An isoleucine on one strand of the target, a DUF2513 domain-containing protein from Bacillota, met three phenylalanines of the starting design, a 69-residue minibinder. All structures and binding outcomes described here were computed, and none was measured.

Target sequence: MKLNQDCVRDALLAIEDIGTINNRLSLSDLLNTDFCKKYDINNLGYTVSKLLEAGFINASTINSLGGKGFIIRSITWDGHQFLDNIRDKDIWDKTKSIISKVSSVSLPILSDVAKNVLLQKLGLD

Starting binder sequence: GRHIFEFEFDDDDLDPDDFKLFAKEFMSLGEIDEDEFIEEIEEARREYSRFSRSQRIFLILLAYFYRSQ

Backbone model:
């Protein structure tokens, strides 16, 4: 399954928006947000699994033959840094434009590109 | 092959509400035939000794939520 970059950003925005001291968010909770209701559960689940693997969120998981379930606890330090870099629409659109020149990009590479776009905009090369 | 009720948890510190959430989400996928569910639970019961504490708690909750539907 190919990573959907907009789903990555929308999932983090949803977690930030509905995250509370309760620290128990499921995929169903995300799907009920305006950010994520447009995605199917399989694509959202794939996105969440990659955010966890990249260290951008904390979550507990259950694995079975039927699939993977999640309890999302929080956004990590690295996840917050990444989200803040891509929150600005102009930076996000430019980041997507750059990575669209290749067939697929991992989350670490997406994060590096977004950071570089932000640094270039700030003149800090 | 692996039994559909052979669950693997990555967190050893799950509390009862965590298990309830996992069970609720699993049951919301929700198209397991009644005879198939009962058969799978009975087979899991026969192999119960090989399951971890978390797996045993989860199986009990699945049976509970199934009967509550």

The isoleucine was the target's I62, and the phenylalanines were the binder's F7, F9 and F22, with a further contact from its F58. Binder residues 8 and 10 formed backbone hydrogen bonds with the same strand, while the binder's D11, D15 and D18 made salt bridges to the target's R24 or R73. Every mutation below was made in the binder, and each mutant was compared with the parent sequence, the best design up to that point.

D11N+L21P was predicted to be very harmful, and no reliable complex emerged. Binder D11 had paired with the target's R73, and binder L21, in the first helix, had rested on its R24, S26 and I71. Asparagine lacks the charge for a salt bridge and proline interrupts helical hydrogen bonding, so either could have been responsible.

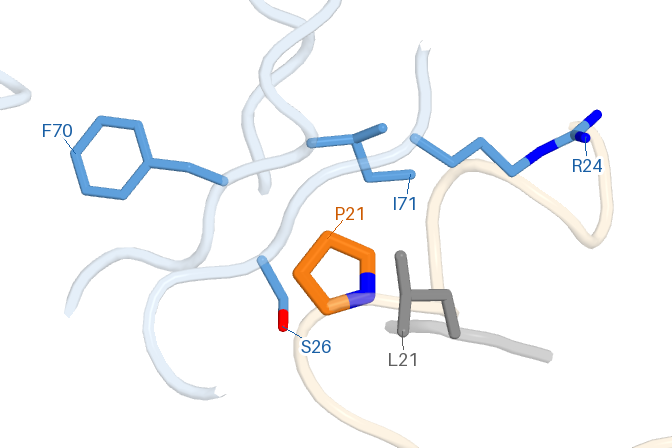
L21P laid onto the parent's pose near target R24, S26, F70 and I71, with the old side chain gray, the new one orange and target residues blue. Only one of the repeated predictions is pictured each time, with dashes for its possible hydrogen bonds; the description keeps to bonds found in a majority of the models.

E6S+E25D+E31W was expected to enhance affinity and became the parent sequence. In a binder loop, E31 had made no lasting contact, whereas W31 lay against the target's I41, G66, G67 and K68. Glycines leave backbone exposed, a good surface for a flat ring. However, binder S6 also reached target L65, and binder D25 added a hydrogen bond to the backbone of target S28, so the credit could not be assigned to one mutation.

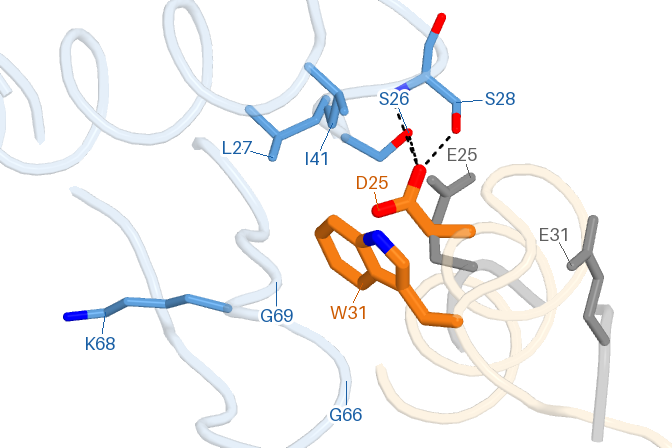
E25D and E31W with target S26, L27, S28, I41, G66, K68 and G69.

With H3F+F5R, predicted affinity rose, and both mutations were kept. Neither position had touched the target consistently. The new F3 settled against the target's L65, a plausible hydrophobic pairing, while R5 found no regular partner. The binder's S6 also gained a hydrogen bond to the backbone of that leucine.

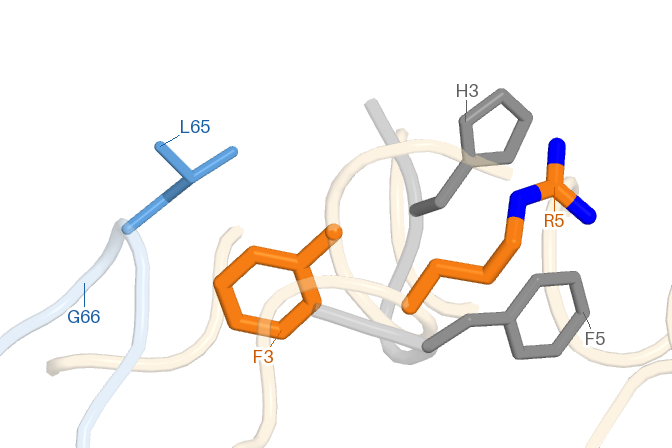
H3F and F5R with target L65 and G66.

L29F was predicted to bind more tightly and was carried forward. From the binder's first helix, leucine had reached only the target's I41, but phenylalanine also contacted its L27, S28 and L31. The larger ring probably filled this mostly hydrophobic patch better. Nearby, binder D25 exchanged its bonds to target S26 and the S28 backbone for one to the L27 backbone.

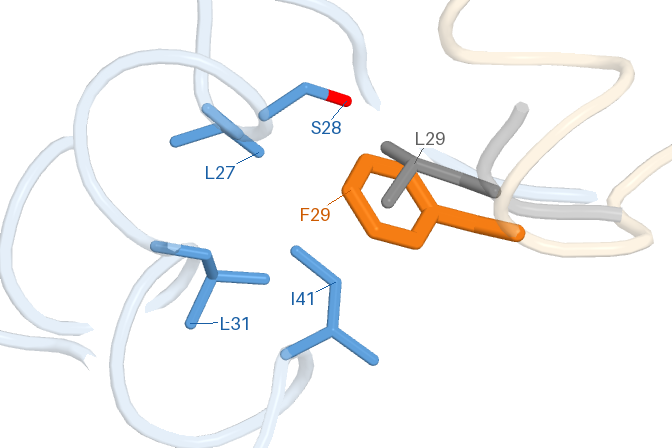
L29F with target L27, S28, L31 and I41.

F7V+T8-independent effects could not be separated in F7V+E8T+D18E+S28K, which was predicted to be helpful and became the parent sequence. Binder V7 still touched target I62, though no longer S64, and binder T8 preserved the backbone bond to target N63. The longer E18 retained salt bridges to both target arginines and added packing against R24, while binder K28 only grazed the surface. These modest differences did not single out a cause.

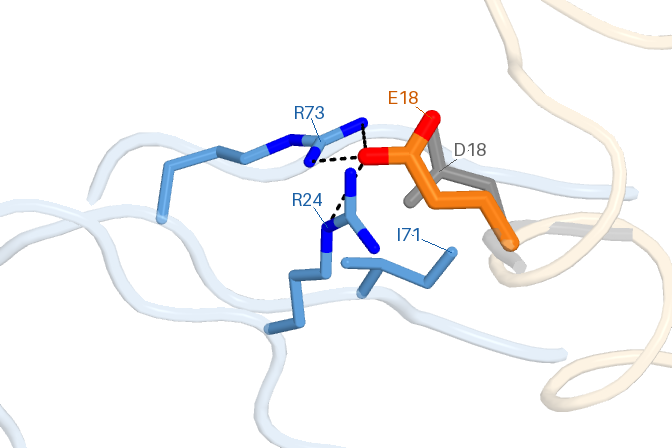
D18E with target R24, I71 and R73.

Predicted affinity fell sharply with V7T+D25S+W31N, which could not be placed on the target with confidence. The mutant put a hydroxyl into the hydrophobic contact with target I62, shortened the residue that bonded to target L27 and S28, and removed the tryptophan ring from the G66–K68 stretch. Any of these could have contributed.

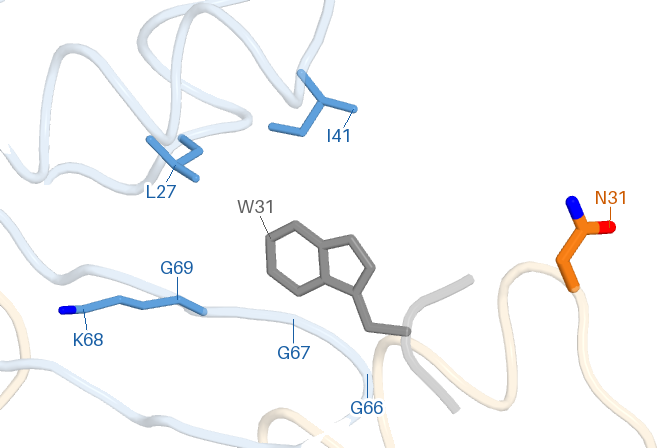
W31N laid onto the parent's pose near target L27, I41 and G66–G69.

S6R+F9D+E18P+D25N was expected to reduce affinity severely, and its binding mode was unresolved. F9D placed a charge where a ring had met target I62, and E18P traded the partner of two target arginines for a helix breaker. These seemed the likeliest causes, although the residues bonding to the target backbone at L65 and L27 had changed too.

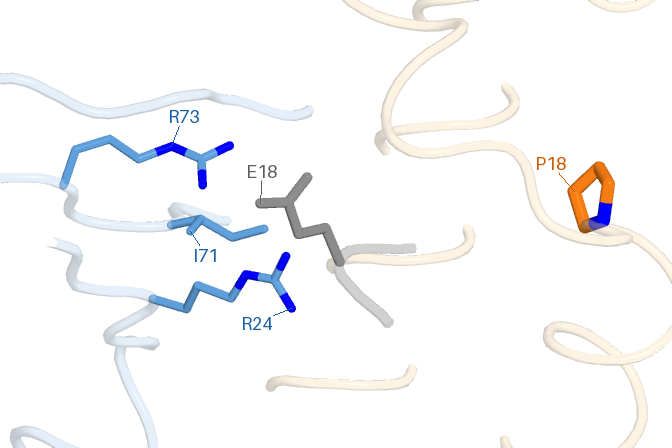
E18P laid onto the parent's pose near target R24, I71 and R73.

R2N+L21I was predicted to bind more tightly, and it replaced the parent sequence. Binder position 2 only brushed target L65 before and after, and I21 touched the same target residues as leucine, R24 and I71. Binder F22 regained a contact with target S60, and binder K28 gained one with target S28. The branched isoleucine may have adjusted how the helix sat, but the contacts offered no firm explanation.

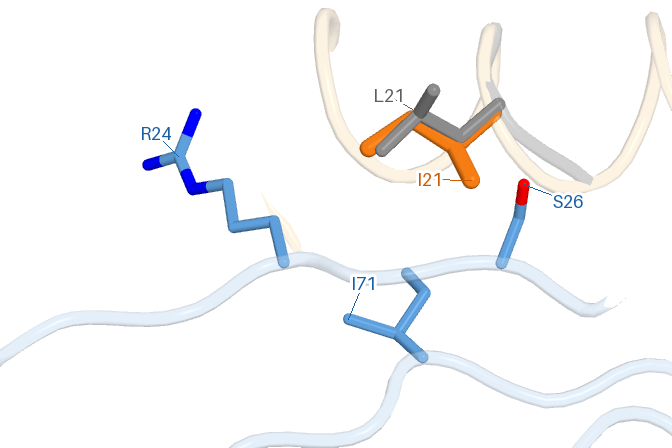
L21I with target R24, S26 and I71.

S6Y+L14V+F22R+F58M was predicted to be strongly harmful and gave no dependable complex. Binder F22 had covered the target's S60–I62 and G69–I71, so arginine brought a charge into the middle of a closely packed surface. The mutant also altered binder F58, another partner of target I62, along with S6 and the marginally involved L14, leaving F22R only the leading suspect.

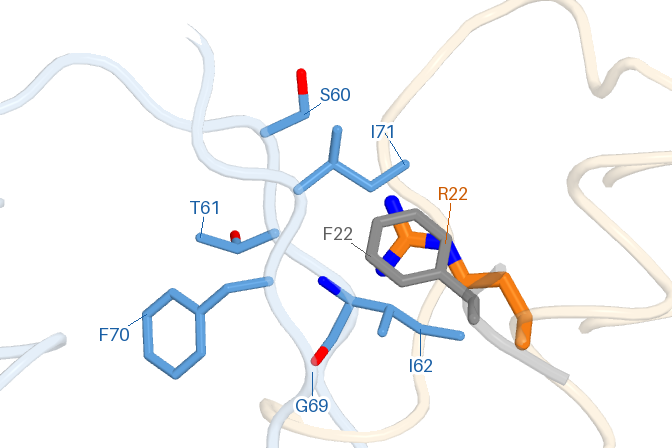
F22R laid onto the parent's pose near target S60–I62 and G69–I71.

For I21L+F29L, predicted affinity fell steeply. Both positions reverted to their starting residues. Binder L21 still met target R24 and I71, but binder L29 kept only target I41, giving up L27, S28 and L31. This mirrored the earlier result with L29F and supported the value of the ring, although position 21 may have shared in the loss.

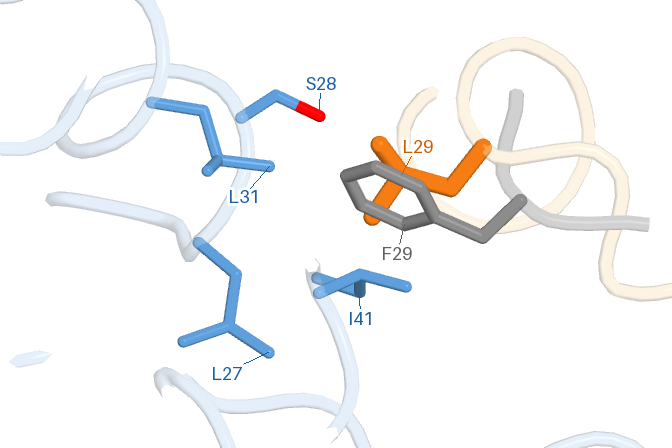
F29L with target L27, S28, L31 and I41.

V7T+D25P was expected to reduce affinity greatly, with no trustworthy placement of the binder. Threonine resembles valine in shape but is a more polar neighbor for target I62. Proline removed the side chain that bonded to the backbone of target L27 and probably distorted the binder's first helix.

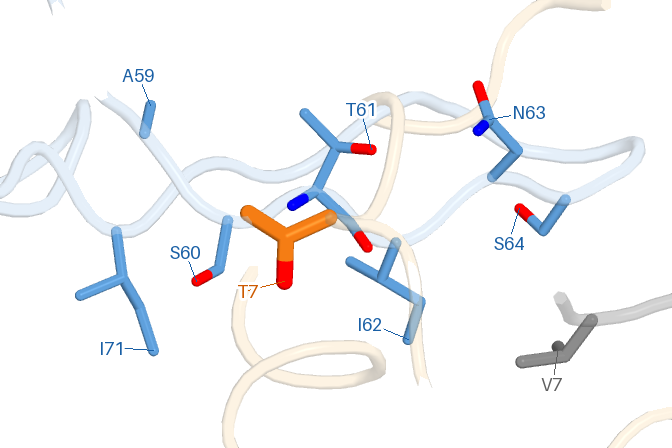
V7T laid onto the parent's pose near target A59–S64 and I71.

D10E+F26M was predicted to bind much more weakly. Binder D10 had packed against target S60 and T61 and formed several hydrogen bonds with T61. Glutamate, one methylene longer, lost the packing and one bond to the T61 backbone, and neighboring binder D11 lost its salt bridge to target R73. Meanwhile M26 scarcely reached target I62 and S64, where phenylalanine had rested. Both mutations, though chemically mild, appeared to loosen the fit.

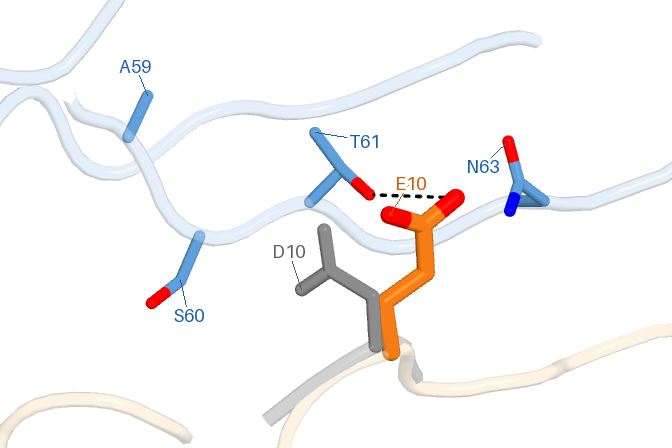
D10E with target A59, S60, T61 and N63.

E18M+D25L was predicted to be highly harmful, and the complex could not be modelled reliably. Both mutations replaced a carboxylate in the binder's first helix with a nonpolar group. Methionine could not form salt bridges with target R24 and R73, nor could a leucine side chain bond to the backbone of target L27, which suggested that polarity mattered at one or both positions.

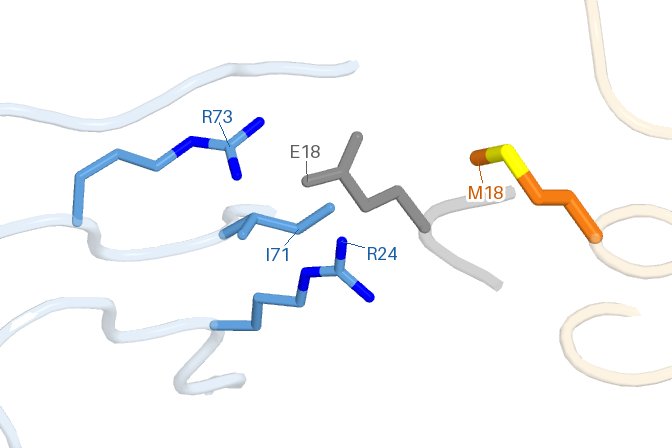
E18M laid onto the parent's pose near target R24, I71 and R73.

With N2I, predicted affinity fell. Both side chains made only glancing contact with target L65, and binder K28 even gained a hydrogen bond to target S28. The contacts did not account for the result.

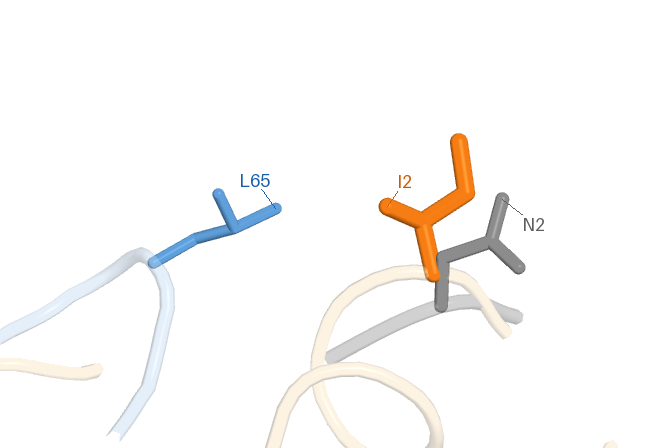
N2I with target L65.

W31R was expected to reduce affinity. Arginine stayed against target G66 and made a backbone hydrogen bond with it, but lost the tryptophan's contacts with target I41, G67 and K68. Binder F26 also came away from target I62 and S64. This single mutation showed that tryptophan was preferred, probably because a narrow, charged chain could not replace its broad surface.

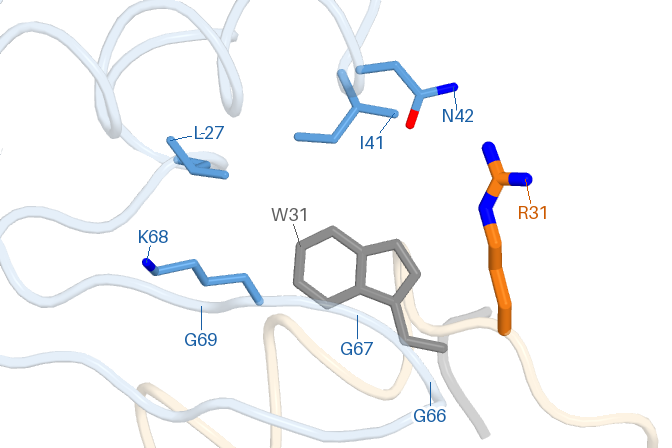
W31R with target L27, I41, N42 and G66–G69.

V7E was predicted to bind far more weakly. Glutamate left target I62 and only skimmed N63, and the damage extended along the binder's loop: S6 lost its hold on target L65, and T8 its backbone bond to target N63. A charge beside the isoleucine was apparently unfavorable enough to lift this segment off the strand.

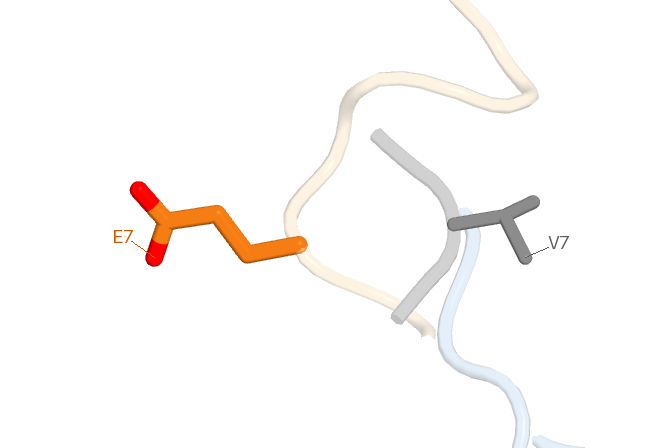
V7E with the old binder laid onto the new pose, where no target residue was close enough to be drawn.

Predicted affinity fell with F22L. Leucine retained the target's I62, G69, F70 and I71 but did not reach S60 or T61, and a new salt bridge from binder D17 to target R24 did not compensate. Hydrophobicity alone seemed insufficient at a position where the ring had spanned more of both strands.

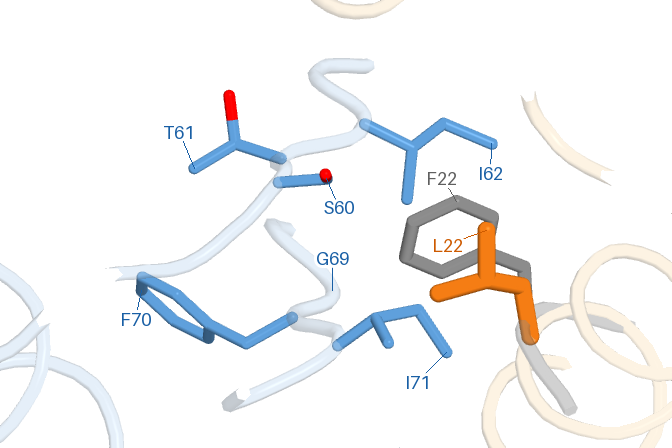
F22L with target S60–I62 and G69–I71.

D15E+E18Y+F26W was predicted to be very harmful. Binder E15 lost the salt bridge to target R24, and Y18 packed against target R24 and I71 without the glutamate's ionic bonds to R24 and R73. Binder W26 kept its contacts with target I62 and S64 and added a hydrogen bond to S64. The lost charge pairing was the likelier cause, though the bulkier ring could not be excluded.

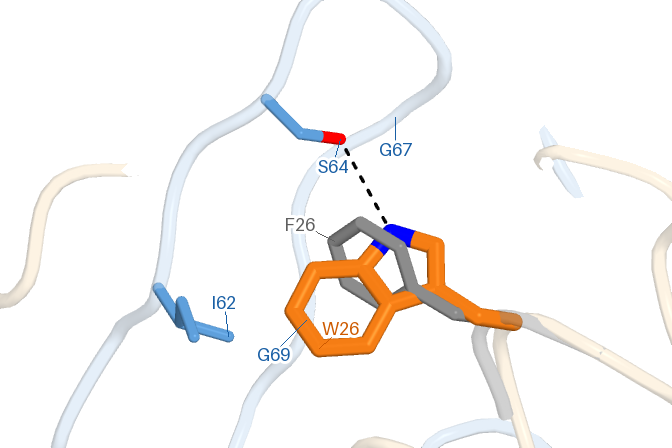
F26W with target I62, S64, G67 and G69.

The best design overall was the one completed by R2N+L21I. It carried E6S+E25D+E31W, H3F+F5R, L29F and F7V+E8T+D18E+S28K as well, and it was predicted to bind far more tightly than the starting design, with a confidently modelled interface.

Final binder sequence: GNFIRSVTFDDDDLDPDEFKIFAKDFMKFGWIDEDEFIEEIEEARREYSRFSRSQRIFLILLAYFYRSQ

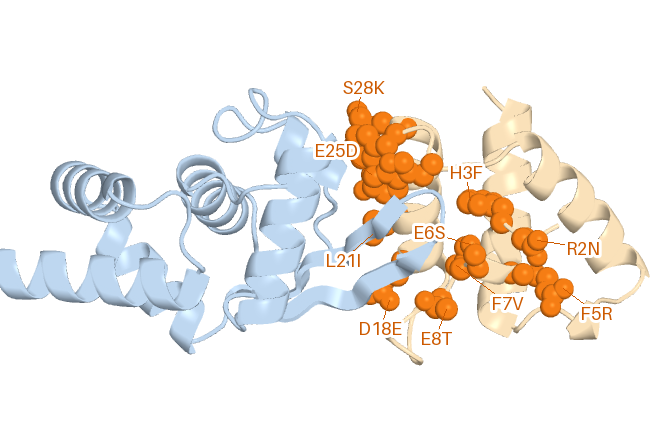
The whole final complex, with the target pale blue, the binder pale orange and side chains that differ from the start as orange spheres.

The predictions favored a binder that surrounded target I62 with nonpolar side chains, here V7, F9, F22, F26 and F58, while binder residues 8 and 10 paired their backbone with the target strand. Single mutations gave the clearest guidance: valine over glutamate at binder position 7, phenylalanine over leucine at 22 and 29, and tryptophan over arginine at 31. Those last two rings extended the interface across the target's L27, L31, I41 and G66–K68.

Combined mutations suggested, less certainly, keeping acidic binder residues at 11, 15 and 18 opposite target R24 and R73, and short aspartates at 10 and 25 for hydrogen bonds to target T61 and L27. The predictions argued against charges near target I62, smaller replacements for the aromatic rings, loss of the acids facing the arginines, and proline in the binder's first helix.